# Reading a mixed-charge binding site: a nanobody against a tetraphosphatase

How does a binder hold a surface where greasy patches sit among charges? The site here joins a helix to a strand and nearby loops. Leucines and a phenylalanine offer places to bury nonpolar side chains, but acidic, basic and amide groups surround them, and a polar group buried without a partner is costly. Exposed backbone in the loops offers further hydrogen bonds.

The target is Bis(5'-nucleosyl)-tetraphosphatase [asymmetrical] from the DPANN group. The binder is a nanobody, a single antibody domain with three variable loops, CDR1 to CDR3. Structures and outcomes alike are computed, not measured in an assay.

Target sequence: MIHEKSCGIVVYRAAGEQRLYLLLHYEEGHWDFTKGHVEKNESESQTALREAQEETGLEDLELRSNFHEHLEYKYVRNNQKCHKDVFFFIGKTKTENIQLSDEHIGYLWLPYAKARERLTFENAKEILDKADQFLSNKRK

Starting nanobody: QVQLVESGGGLVQPRGSLRLSCAASGFTFRRYIMSWYRQAPGKEREMVSTIIAGGDNTNYSDSVKGRFTISRDNAKNTVYLHMNSLKPEDTAVYYCNAFHAKRNPWGQGTQVTVSS

The two are predicted to dock like this:
């Protein structure tokens, strides 16, 4: 069993009174948040910021306090069993234009309900639910 | 002219305590992840602790959990490392690090020596 650890960010921006979430369209066909593998000598937050900047070009992300959520799942790749843990932060940007990496074929800014519909995986929808509840309850 | 200036290092007895400070200037402090790293002679630099803007979401290496506490004061642009129950293996140069976007500045380091 190979163990993998990734960190990502639920990225949002304000558009007037509306909150919009960033979803990335991965080349493999699914819609998900920005995330990537932890590298040697990195913290989870450093990983999350680095991957988000690499995948989106965003340089103004501000990570929000008091949000740290976890999902895990198992899969098979190249005939090897893998166990993956993914940790999520929330980050705010004022930037609308996204500069995608080679791993992504598109992106969308969507309000909560539409973003939830668009996300491919149920565990990602659960992360979005927690993020939206957090942001709605704290008014920032 | 980004600056990170560590202070508070020194010689301390085993089981003693020490507080390191890192004063930051030249960037938007609240956006940066602040970290302490350390490097003992002959070893690679290693992460000790990390903290994000609000003072939550702290990480600690296993070797320091329960003994060290990281904190930050965004009004003073300062990050702290409170070190308790110090051991000889904590002897190292401690570096302040800031990270955001493609920027990853480091301080010059402060020596911590736990008596041999």
């Amino acid at each position: 069993m190979i163990h993998e650890k990734s960190c990502g960010i639920v990225v949002y921006r304000a558009a007037g009174e509306q909150r919009l979430y960033l979803l990335l369209h991965y080349e493999e066909g699914h819609w998900d948040f920005t995330k990537g593998h932890v590298e040697k000598n990195e913290s989870e937050s450093q990983t999350a910021l680095r991957e988000a900047q690499e995948e989106t070009g965003l340089e103004d992300l501000e990570l929000r306090s008091n949000f740290h959520e976890h999902l895990e799942y198992k899969y098979v790749r190249n005939n090897q069993k893998c166990h993956k843990d993914v940790f999520f932060f929330i980050g705010k940007t004022k930037t609308e234009n996204i500069q995608l990496s080679d791993e992504h074929i598109g992106y969308l800014w969507l309000p909560y309900a539409k973003a939830r519909e668009r996300l491919t995986f149920e565990n990602a929808k659960e992360i979005l639910d927690k993020a939206d509840q957090f942001l709605s309850n704290k008014r920032k | 002219q980004v600056q990170l200036v560590e202070s508070g290092g020194g010689l301390v007895q085993p089981r003693g305590s020490l507080r390191l400070s890192c004063a930051a200037s030249g960037f938007t402090f609240r956006r940066y992840i602040m970290s302490w790293y350390r490097q003992a002679p002959g070893k690679e630099r290693e992460m000790v602790s990390t903290i994000i803007a609000g003072g939550d979401n702290t990480n600690y290496s296993d070797s320091v959990k329960g003994r060290f506490t990281i904190s930050r004061d965004n009004a003073k642009n300062t990050v702290y490392l409170h070190m308790n129950s110090l051991k000889p293996e904590d002897t190292a140069v401690y570096y302040c690090n800031a990270f955001h976007a493609k920027r990853n500045p480091w301080g010059q380091g402060t020596q911590v020596t736990v008596s041999s």

Residues are numbered sequentially along each chain. On the target, S45, Q46, L49, R50 and Q53 lie on the helix, L61, E62, L63 and F89 on strands, and E59, D60, S65 and N66 in loops. The starting design is the first baseline; a mutant replaces it only if predicted to bind better.

## Mutant 1: F99W

Binder residue F99, in CDR3, lies against the target's Q46, L49 and R50. The replacement is a larger aromatic, tryptophan. True or false: compared with the baseline, F99W changes binding to the target very little.

Prediction: False; binding deteriorates by a large margin, and the baseline stays. The new side chain has no reliably modelled position, so its contacts can't be read. Tryptophan's extra bulk may be too much for this spot.

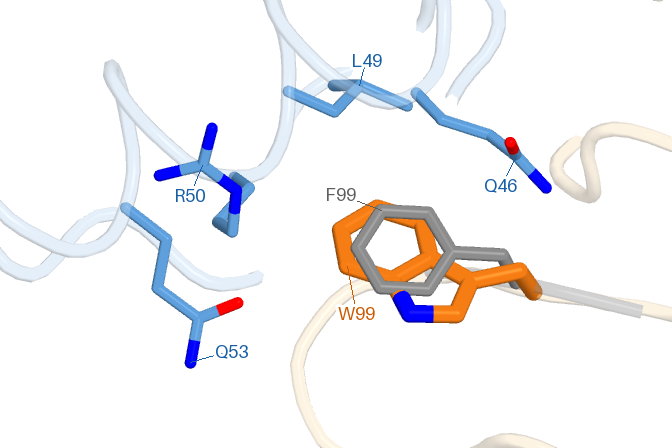
Close-up of F99W, with the old side chain in gray, the new one in orange and target residues Q46, L49, R50 and Q53 in blue. These views use one predicted model apiece and draw its polar contacts as dashes; some don't hold up in repeat predictions, and the text doesn't count them.

## Mutant 2: F99I and H100N

Two neighbors in CDR3 change together. F99 covers Q46, L49 and R50; H100 touches L49 and D60, and its side chain hydrogen-bonds to the backbone of L61. Is the F99I and H100N mutant a stronger binder than the baseline?

Prediction: No, much weaker, so the baseline stays. Neither new side chain is placed with confidence. Isoleucine lacks the aromatic ring of F99, which may matter, but the pair can't be separated here.

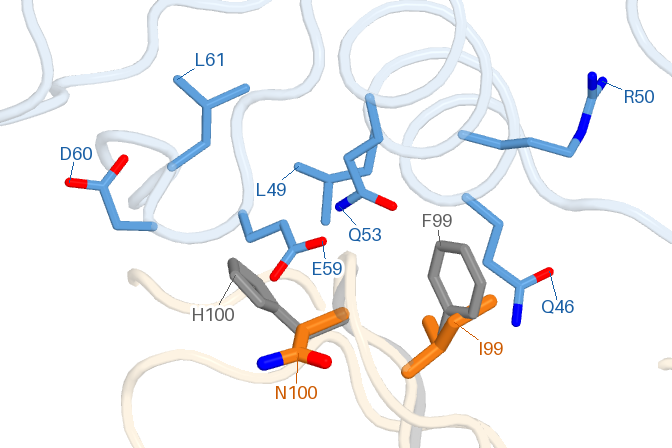
Close-up of F99I and H100N laid onto the earlier design's pose, near target residues Q46, L49, R50, Q53, E59, D60 and L61.

## Mutant 3: R30I and H100R

In CDR1, R30 forms a salt bridge with the target's E62. In CDR3, H100 touches L49 and D60 and bonds to the backbone of L61. Do R30I and H100R together weaken or strengthen binding to the target?

Prediction: They weaken it, and the baseline stays. R100 hydrogen-bonds to the backbone of E59, D60 and L61, yet I30 makes no lasting contact, and A101 shifts from E59 to Q53. Losing the charge pairing with E62 may outweigh the new bonds, though the two replacements are not tested apart.

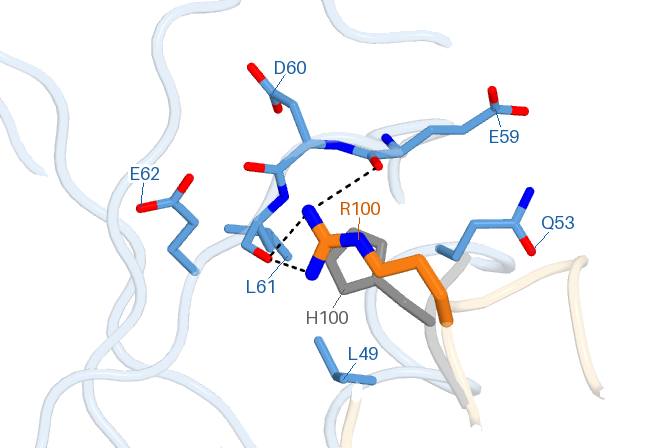
Close-up of H100R with target residues L49, Q53, E59, D60, L61 and E62.

## Mutant 4: N59D

N59, at the edge of CDR2, only grazes the target's S43 and E44. The replacement swaps a neutral amide for an acid of similar size. I hope you don't mind my asking, but does N59D reduce how well the binder holds onto the target?

Prediction: No, the hold is about the same, and the baseline is kept. D59 rests on S43 and hydrogen-bonds to the backbone of E44, but its negative charge also sits close to that glutamate's own. The gain and the repulsion may roughly cancel.

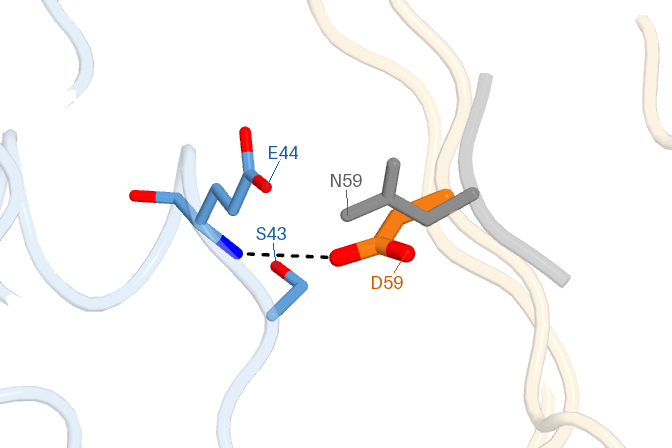
Close-up of N59D with target residues S43 and E44.

## Mutant 5: D56G and H100N

D56, in CDR2, touches S65 and N66 and hydrogen-bonds to the backbone of N66. H100 again contacts L49 and D60 and bonds to the backbone of L61. I would like to ask, if you don't mind, whether D56G with H100N is bad news for the binding of the binder.

Prediction: Yes, it's bad news; binding is weaker and the baseline stays. Neither new residue has a dependable modelled position. Glycine has no side chain with which to replace D56's bond, a plausible part of the loss, but H100N changes at the same time.

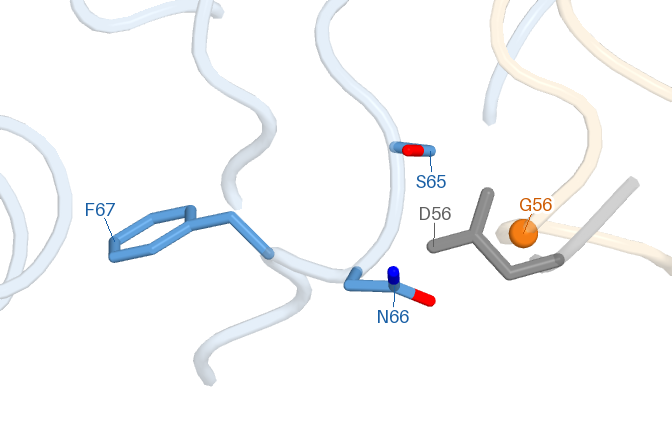
Close-up of D56G with target residues S65, N66 and F67.

## Mutant 6: D56H and N57L

Both replacements are in CDR2. D56 touches S65 and N66 and bonds to the backbone of N66, while N57 lies against F89. True or false: compared with the baseline, this pair changes binding to the target very little.

Prediction: False; binding deteriorates greatly, and the baseline stays. The model can't settle either new side chain. The pair removes an acid and an amide from a polar stretch, which may be the trouble, but which replacement matters more is unknown.

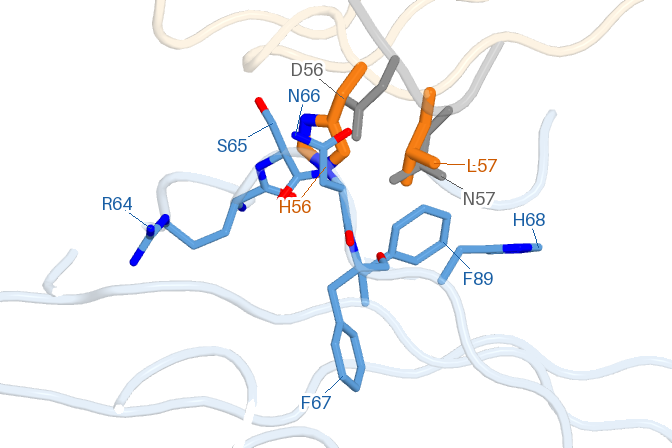
Close-up of D56H and N57L laid onto the earlier design's pose, near target residues R64, S65, N66, F67, H68 and F89.

## Mutant 7: R31I

R31, in CDR1, lies against E62 and forms a salt bridge with it, as does its neighbor R30. The replacement is nonpolar. Is the R31I mutant a stronger binder than the baseline?

Prediction: Yes, stronger, so R31I is carried forward in the new baseline. I31 still rests on E62, without the salt bridge, and H100 gains a hydrogen bond to the backbone of E59. With R30 still there to offer a positive charge, a second arginine may be dispensable.

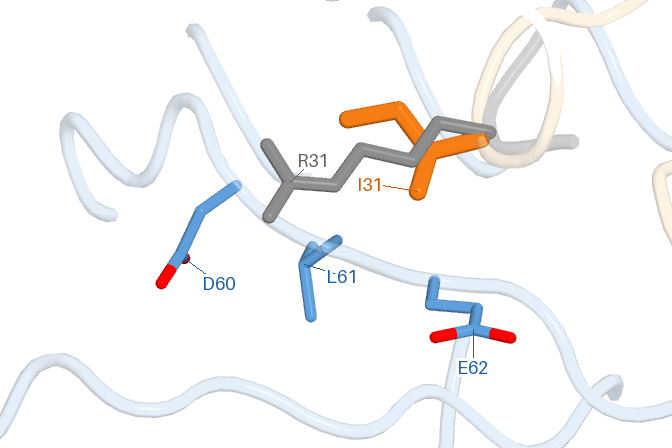
Close-up of R31I with target residues D60, L61 and E62.

## Mutant 8: H100M

In the new baseline, H100 touches L49, E59, D60 and L61, and its side chain bonds to the backbone of both E59 and L61. Methionine is flexible and nonpolar. Does H100M weaken or strengthen binding to the target?

Prediction: It weakens binding severely, and the baseline stays. M100 only brushes Q53. T50 gains contact with Q46, but N57 loses F89 and K102 loses Q53. Methionine is a poor substitute for histidine's hydrogen bonds, the likeliest cause.

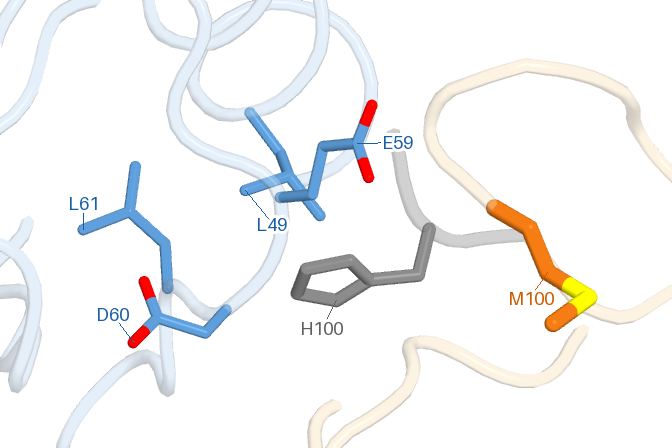
Close-up of H100M with target residues L49, E59, D60 and L61.

## Mutant 9: K102R

K102, late in CDR3, lies against the target's Q53. The replacement keeps the positive charge on a different head group. I hope you don't mind my asking, but does K102R reduce how well the binder holds onto the target?

Prediction: No, the hold is essentially unaffected, and the baseline is kept. R102 makes the same contact with Q53. Two long, positively charged side chains seem interchangeable here.

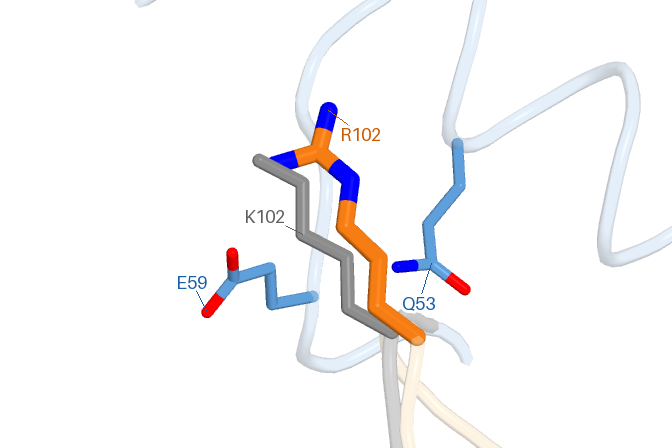
Close-up of K102R with target residues Q53 and E59.

## Mutant 10: R30F

R30 forms a salt bridge with E62. The replacement trades charge for an aromatic ring. I would like to ask, if you don't mind, whether R30F is bad news for the binding of the binder.

Prediction: No, neither good nor bad; the baseline stays. F30 lies against E62 without the salt bridge. Elsewhere K102 gains a salt bridge with E59, while D56 loses a hydrogen bond to S65. The new contacts may compensate for the lost charge pairing.

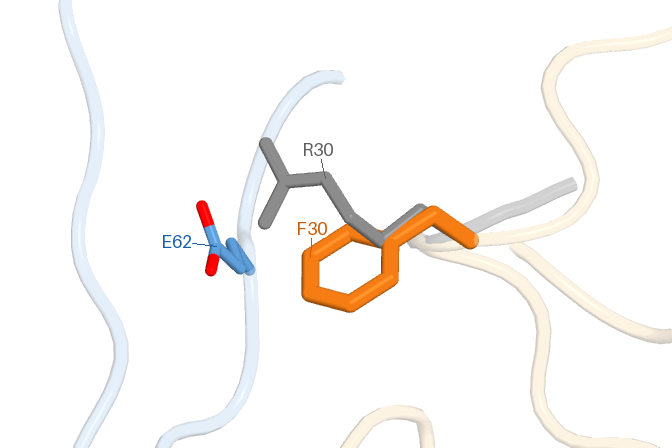
Close-up of R30F with target residue E62.

## Mutant 11: A101N

A101, a small residue in CDR3, touches Q53 and E59. Asparagine is larger and polar. True or false: compared with the baseline, A101N changes binding to the target very little.

Prediction: False; binding deteriorates, and the baseline stays. N101 touches the same two residues, but H100 loses its hydrogen bond to the backbone of E59. The added size may disturb its neighbor.

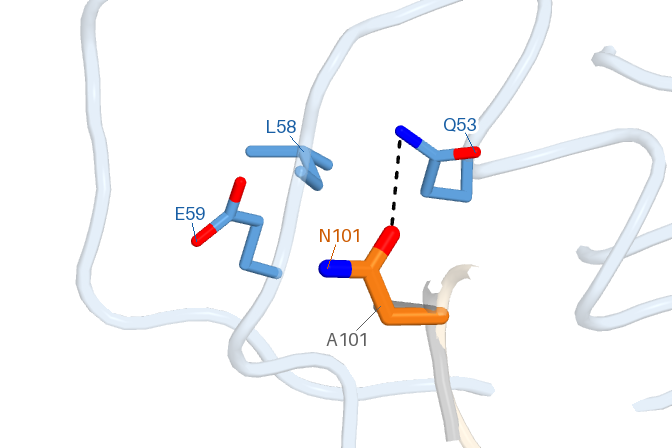
Close-up of A101N with target residues Q53, L58 and E59.

## Mutant 12: I33V and A101G

I33, in CDR1, covers S45, Q46 and L49. A101 touches Q53 and E59. Both replacements make the side chain smaller. Is the I33V and A101G mutant a stronger binder than the baseline?

Prediction: Yes, stronger, and both replacements are carried forward. V33 keeps S45 and Q46 but loses L49, and G101 has only slight contact with L49, R50 and Q53. I31 gains D60, and the backbone of K102 hydrogen-bonds to Q53. Glycine's flexibility may let the loop settle better, but the two effects can't be separated.

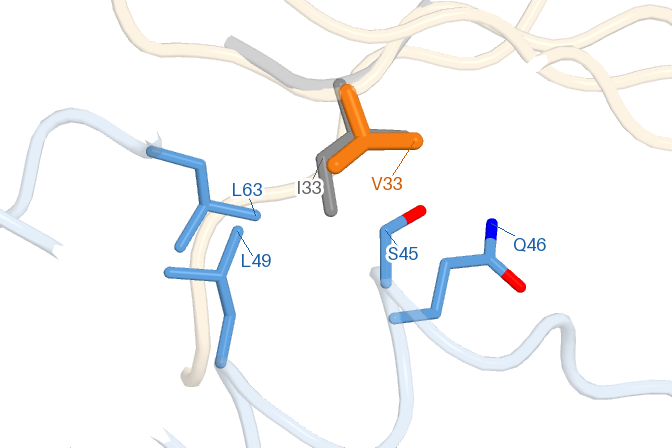
Close-up of I33V with target residues S45, Q46, L49 and L63.

## Mutant 13: I52M

I52, in CDR2, lies against L63. Methionine is also nonpolar, but longer and more flexible. Does I52M weaken or strengthen binding to the target?

Prediction: It weakens it, and the baseline stays. M52 reaches S45, L63 and F89, more than I52 did, so the contacts alone don't explain the loss. The cost of holding a flexible side chain still is one possibility.

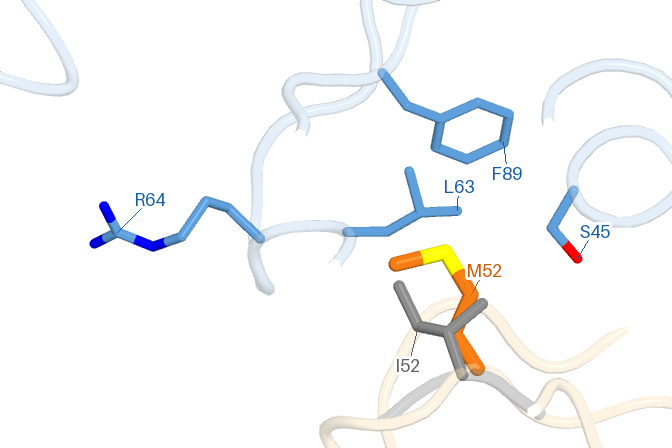
Close-up of I52M with target residues S45, L63, R64 and F89.

## Mutant 14: S35T and I52V

S35, in CDR1, hydrogen-bonds to Q46, and I52 covers L63. Each replacement is conservative. I hope you don't mind my asking, but does this pair reduce how well the binder holds onto the target?

Prediction: Yes, the hold is greatly reduced, and the baseline stays. T35 keeps the bond to Q46, but V52 merely skims S45 and F89, and V33 trades Q46 for L49. Valine may be too short to cover L63, though S35T could contribute too.

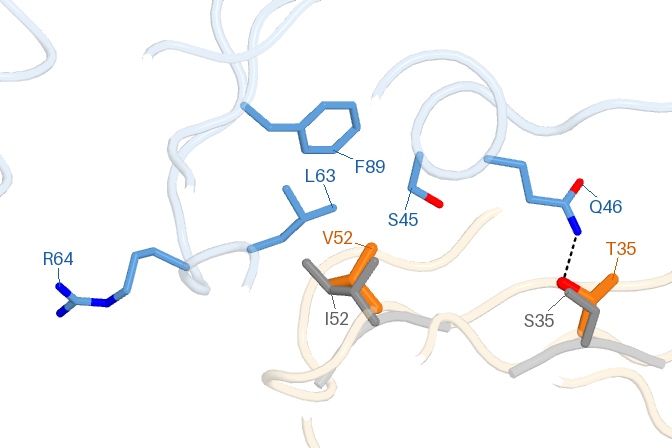
Close-up of S35T and I52V with target residues S45, Q46, L63, R64 and F89.

## Mutant 15: H100N

H100 now touches L49, E59, D60 and L61 and bonds to the backbone of L61. This replacement appeared earlier with partners; here it stands alone on a changed baseline. I would like to ask, if you don't mind, whether H100N is bad news for the binding of the binder.

Prediction: No, it's good news; binding improves, and H100N is carried forward. N100 hydrogen-bonds to the backbone of E59. V33 and F99 gain L49 and K102 gains E59, while I31 loses E62, V33 loses Q46, and K102's backbone loses its bond to Q53. A smaller side chain that can still hydrogen-bond may suit this loop.

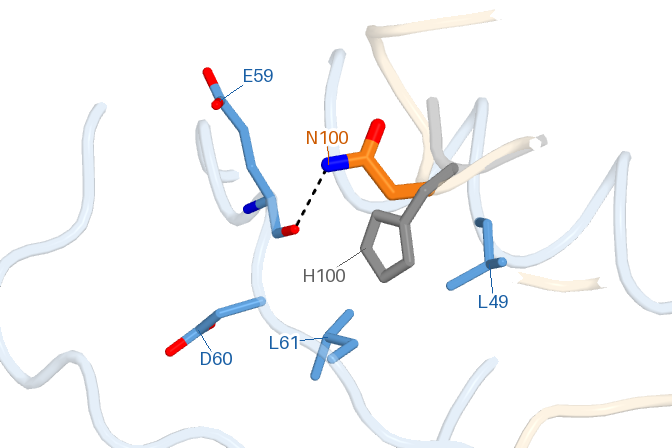
Close-up of H100N with target residues L49, E59, D60 and L61.

## Mutant 16: A53L

A53, in CDR2, just grazes E62 and L63. Leucine adds nonpolar bulk. True or false: compared with the baseline, A53L changes binding to the target very little.

Prediction: True, and the baseline is kept. L53 rests on E62, I52 gains F89, and N57 gains H68. Nonpolar contact with a charged glutamate may be worth little.

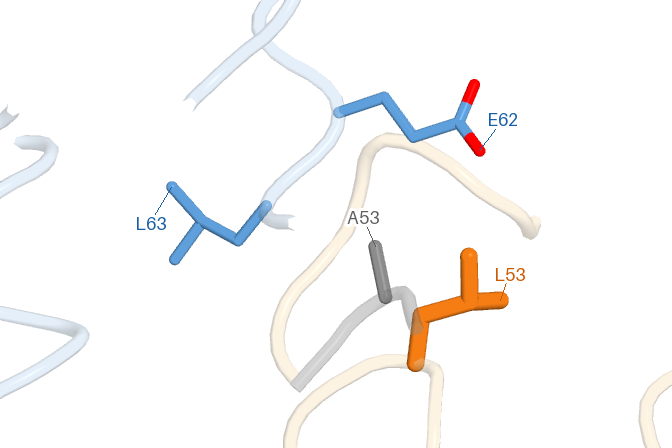
Close-up of A53L with target residues E62 and L63.

## Mutant 17: A53W

The same A53, with its slight contact with E62 and L63, now gives way to a large aromatic. Is the A53W mutant a stronger binder than the baseline?

Prediction: Yes, stronger, and A53W is carried forward. W53 itself still only grazes E62 and L63, while I31 regains E62 and M47 gains contact with N41. These modest changes don't clearly explain the improvement.

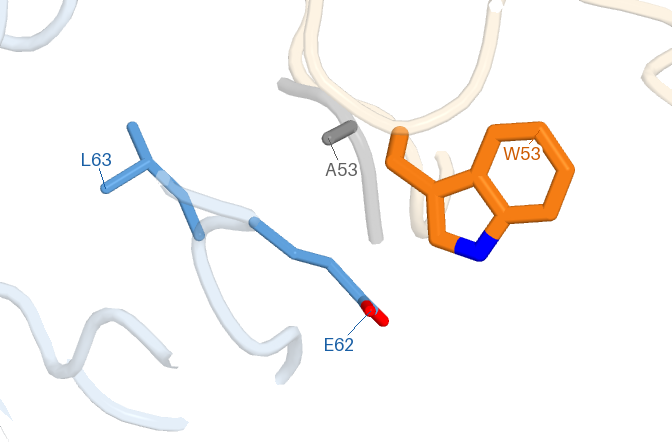
Close-up of A53W with target residues E62 and L63.

## Mutant 18: G101P

G101 makes slight contact with L49, R50 and Q53. Proline is far more rigid. Does G101P weaken or strengthen binding to the target?

Prediction: It weakens binding severely, and the baseline stays. P101 gains firmer contact with L49 and Q53, but V33 trades L49 for Q46, M47 loses N41, and N59 loses its hydrogen bond to the backbone of E44. Proline's rigidity may force the loop out of shape.

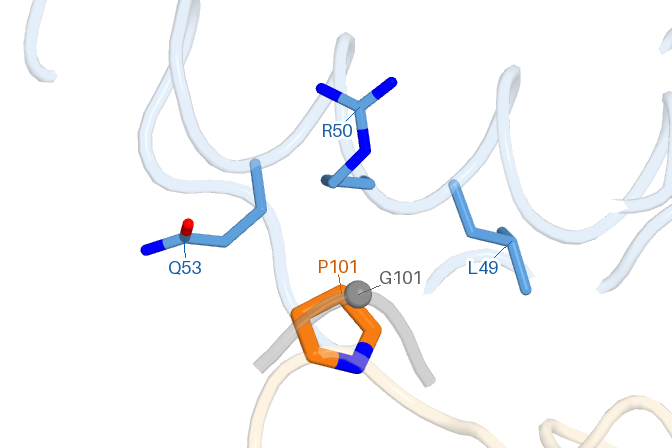
Close-up of G101P with target residues L49, R50 and Q53.

## The best design and what this target wants

The overall best is the A53W mutant, which carries R31I, I33V, A53W, H100N and A101G. It is predicted to bind far better than the starting design.

Final nanobody: QVQLVESGGGLVQPRGSLRLSCAASGFTFRIYVMSWYRQAPGKEREMVSTIIWGGDNTNYSDSVKGRFTISRDNAKNTVYLHMNSLKPEDTAVYYCNAFNGKRNPWGQGTQVTVSS

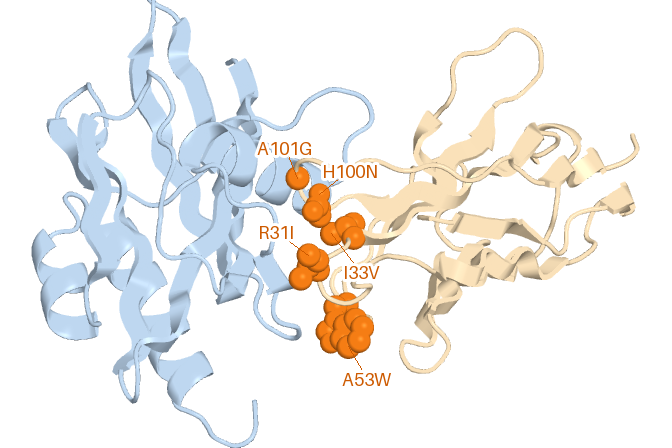
The whole final complex, with the target pale blue, the binder pale orange, and the side chains that differ from the start shown as orange spheres.

The predictions favor a nonpolar center with polar edges. At binder position 99, they favor phenylalanine over Q46, L49 and R50: tryptophan does much worse, and isoleucine fails too, though alongside H100N. At 52, isoleucine suits L63 better than methionine, and valine does poorly in a pair with S35T.

At 100, a side chain that can hydrogen-bond to the loop backbone near E59 is favored. Asparagine succeeds alone on the later baseline, despite failing earlier in pairs; methionine is a poor choice. At 101, keep the residue small and flexible: asparagine and proline both lose, while glycine gains alongside I33V.

Around E62, one arginine appears to be enough. Isoleucine at 31 helps, and phenylalanine at 30 is tolerated, but R30I loses when paired with H100R. At 53, tryptophan helps where leucine does not, for reasons the contacts leave open.

At the polar edge, keep D56 near S65 and N66, and N57 near H68 and F89; changes there lose, though always in combination. S35 bonds to Q46 and is best left alone, since its only replacement came within a losing pair. Position 102 accepts either lysine or arginine near Q53 and E59, and 59 tolerates aspartate without gaining from it.

Above all, don't judge a replacement by contact alone: M52 and P101 both touch more of the target, and both are predicted to bind worse.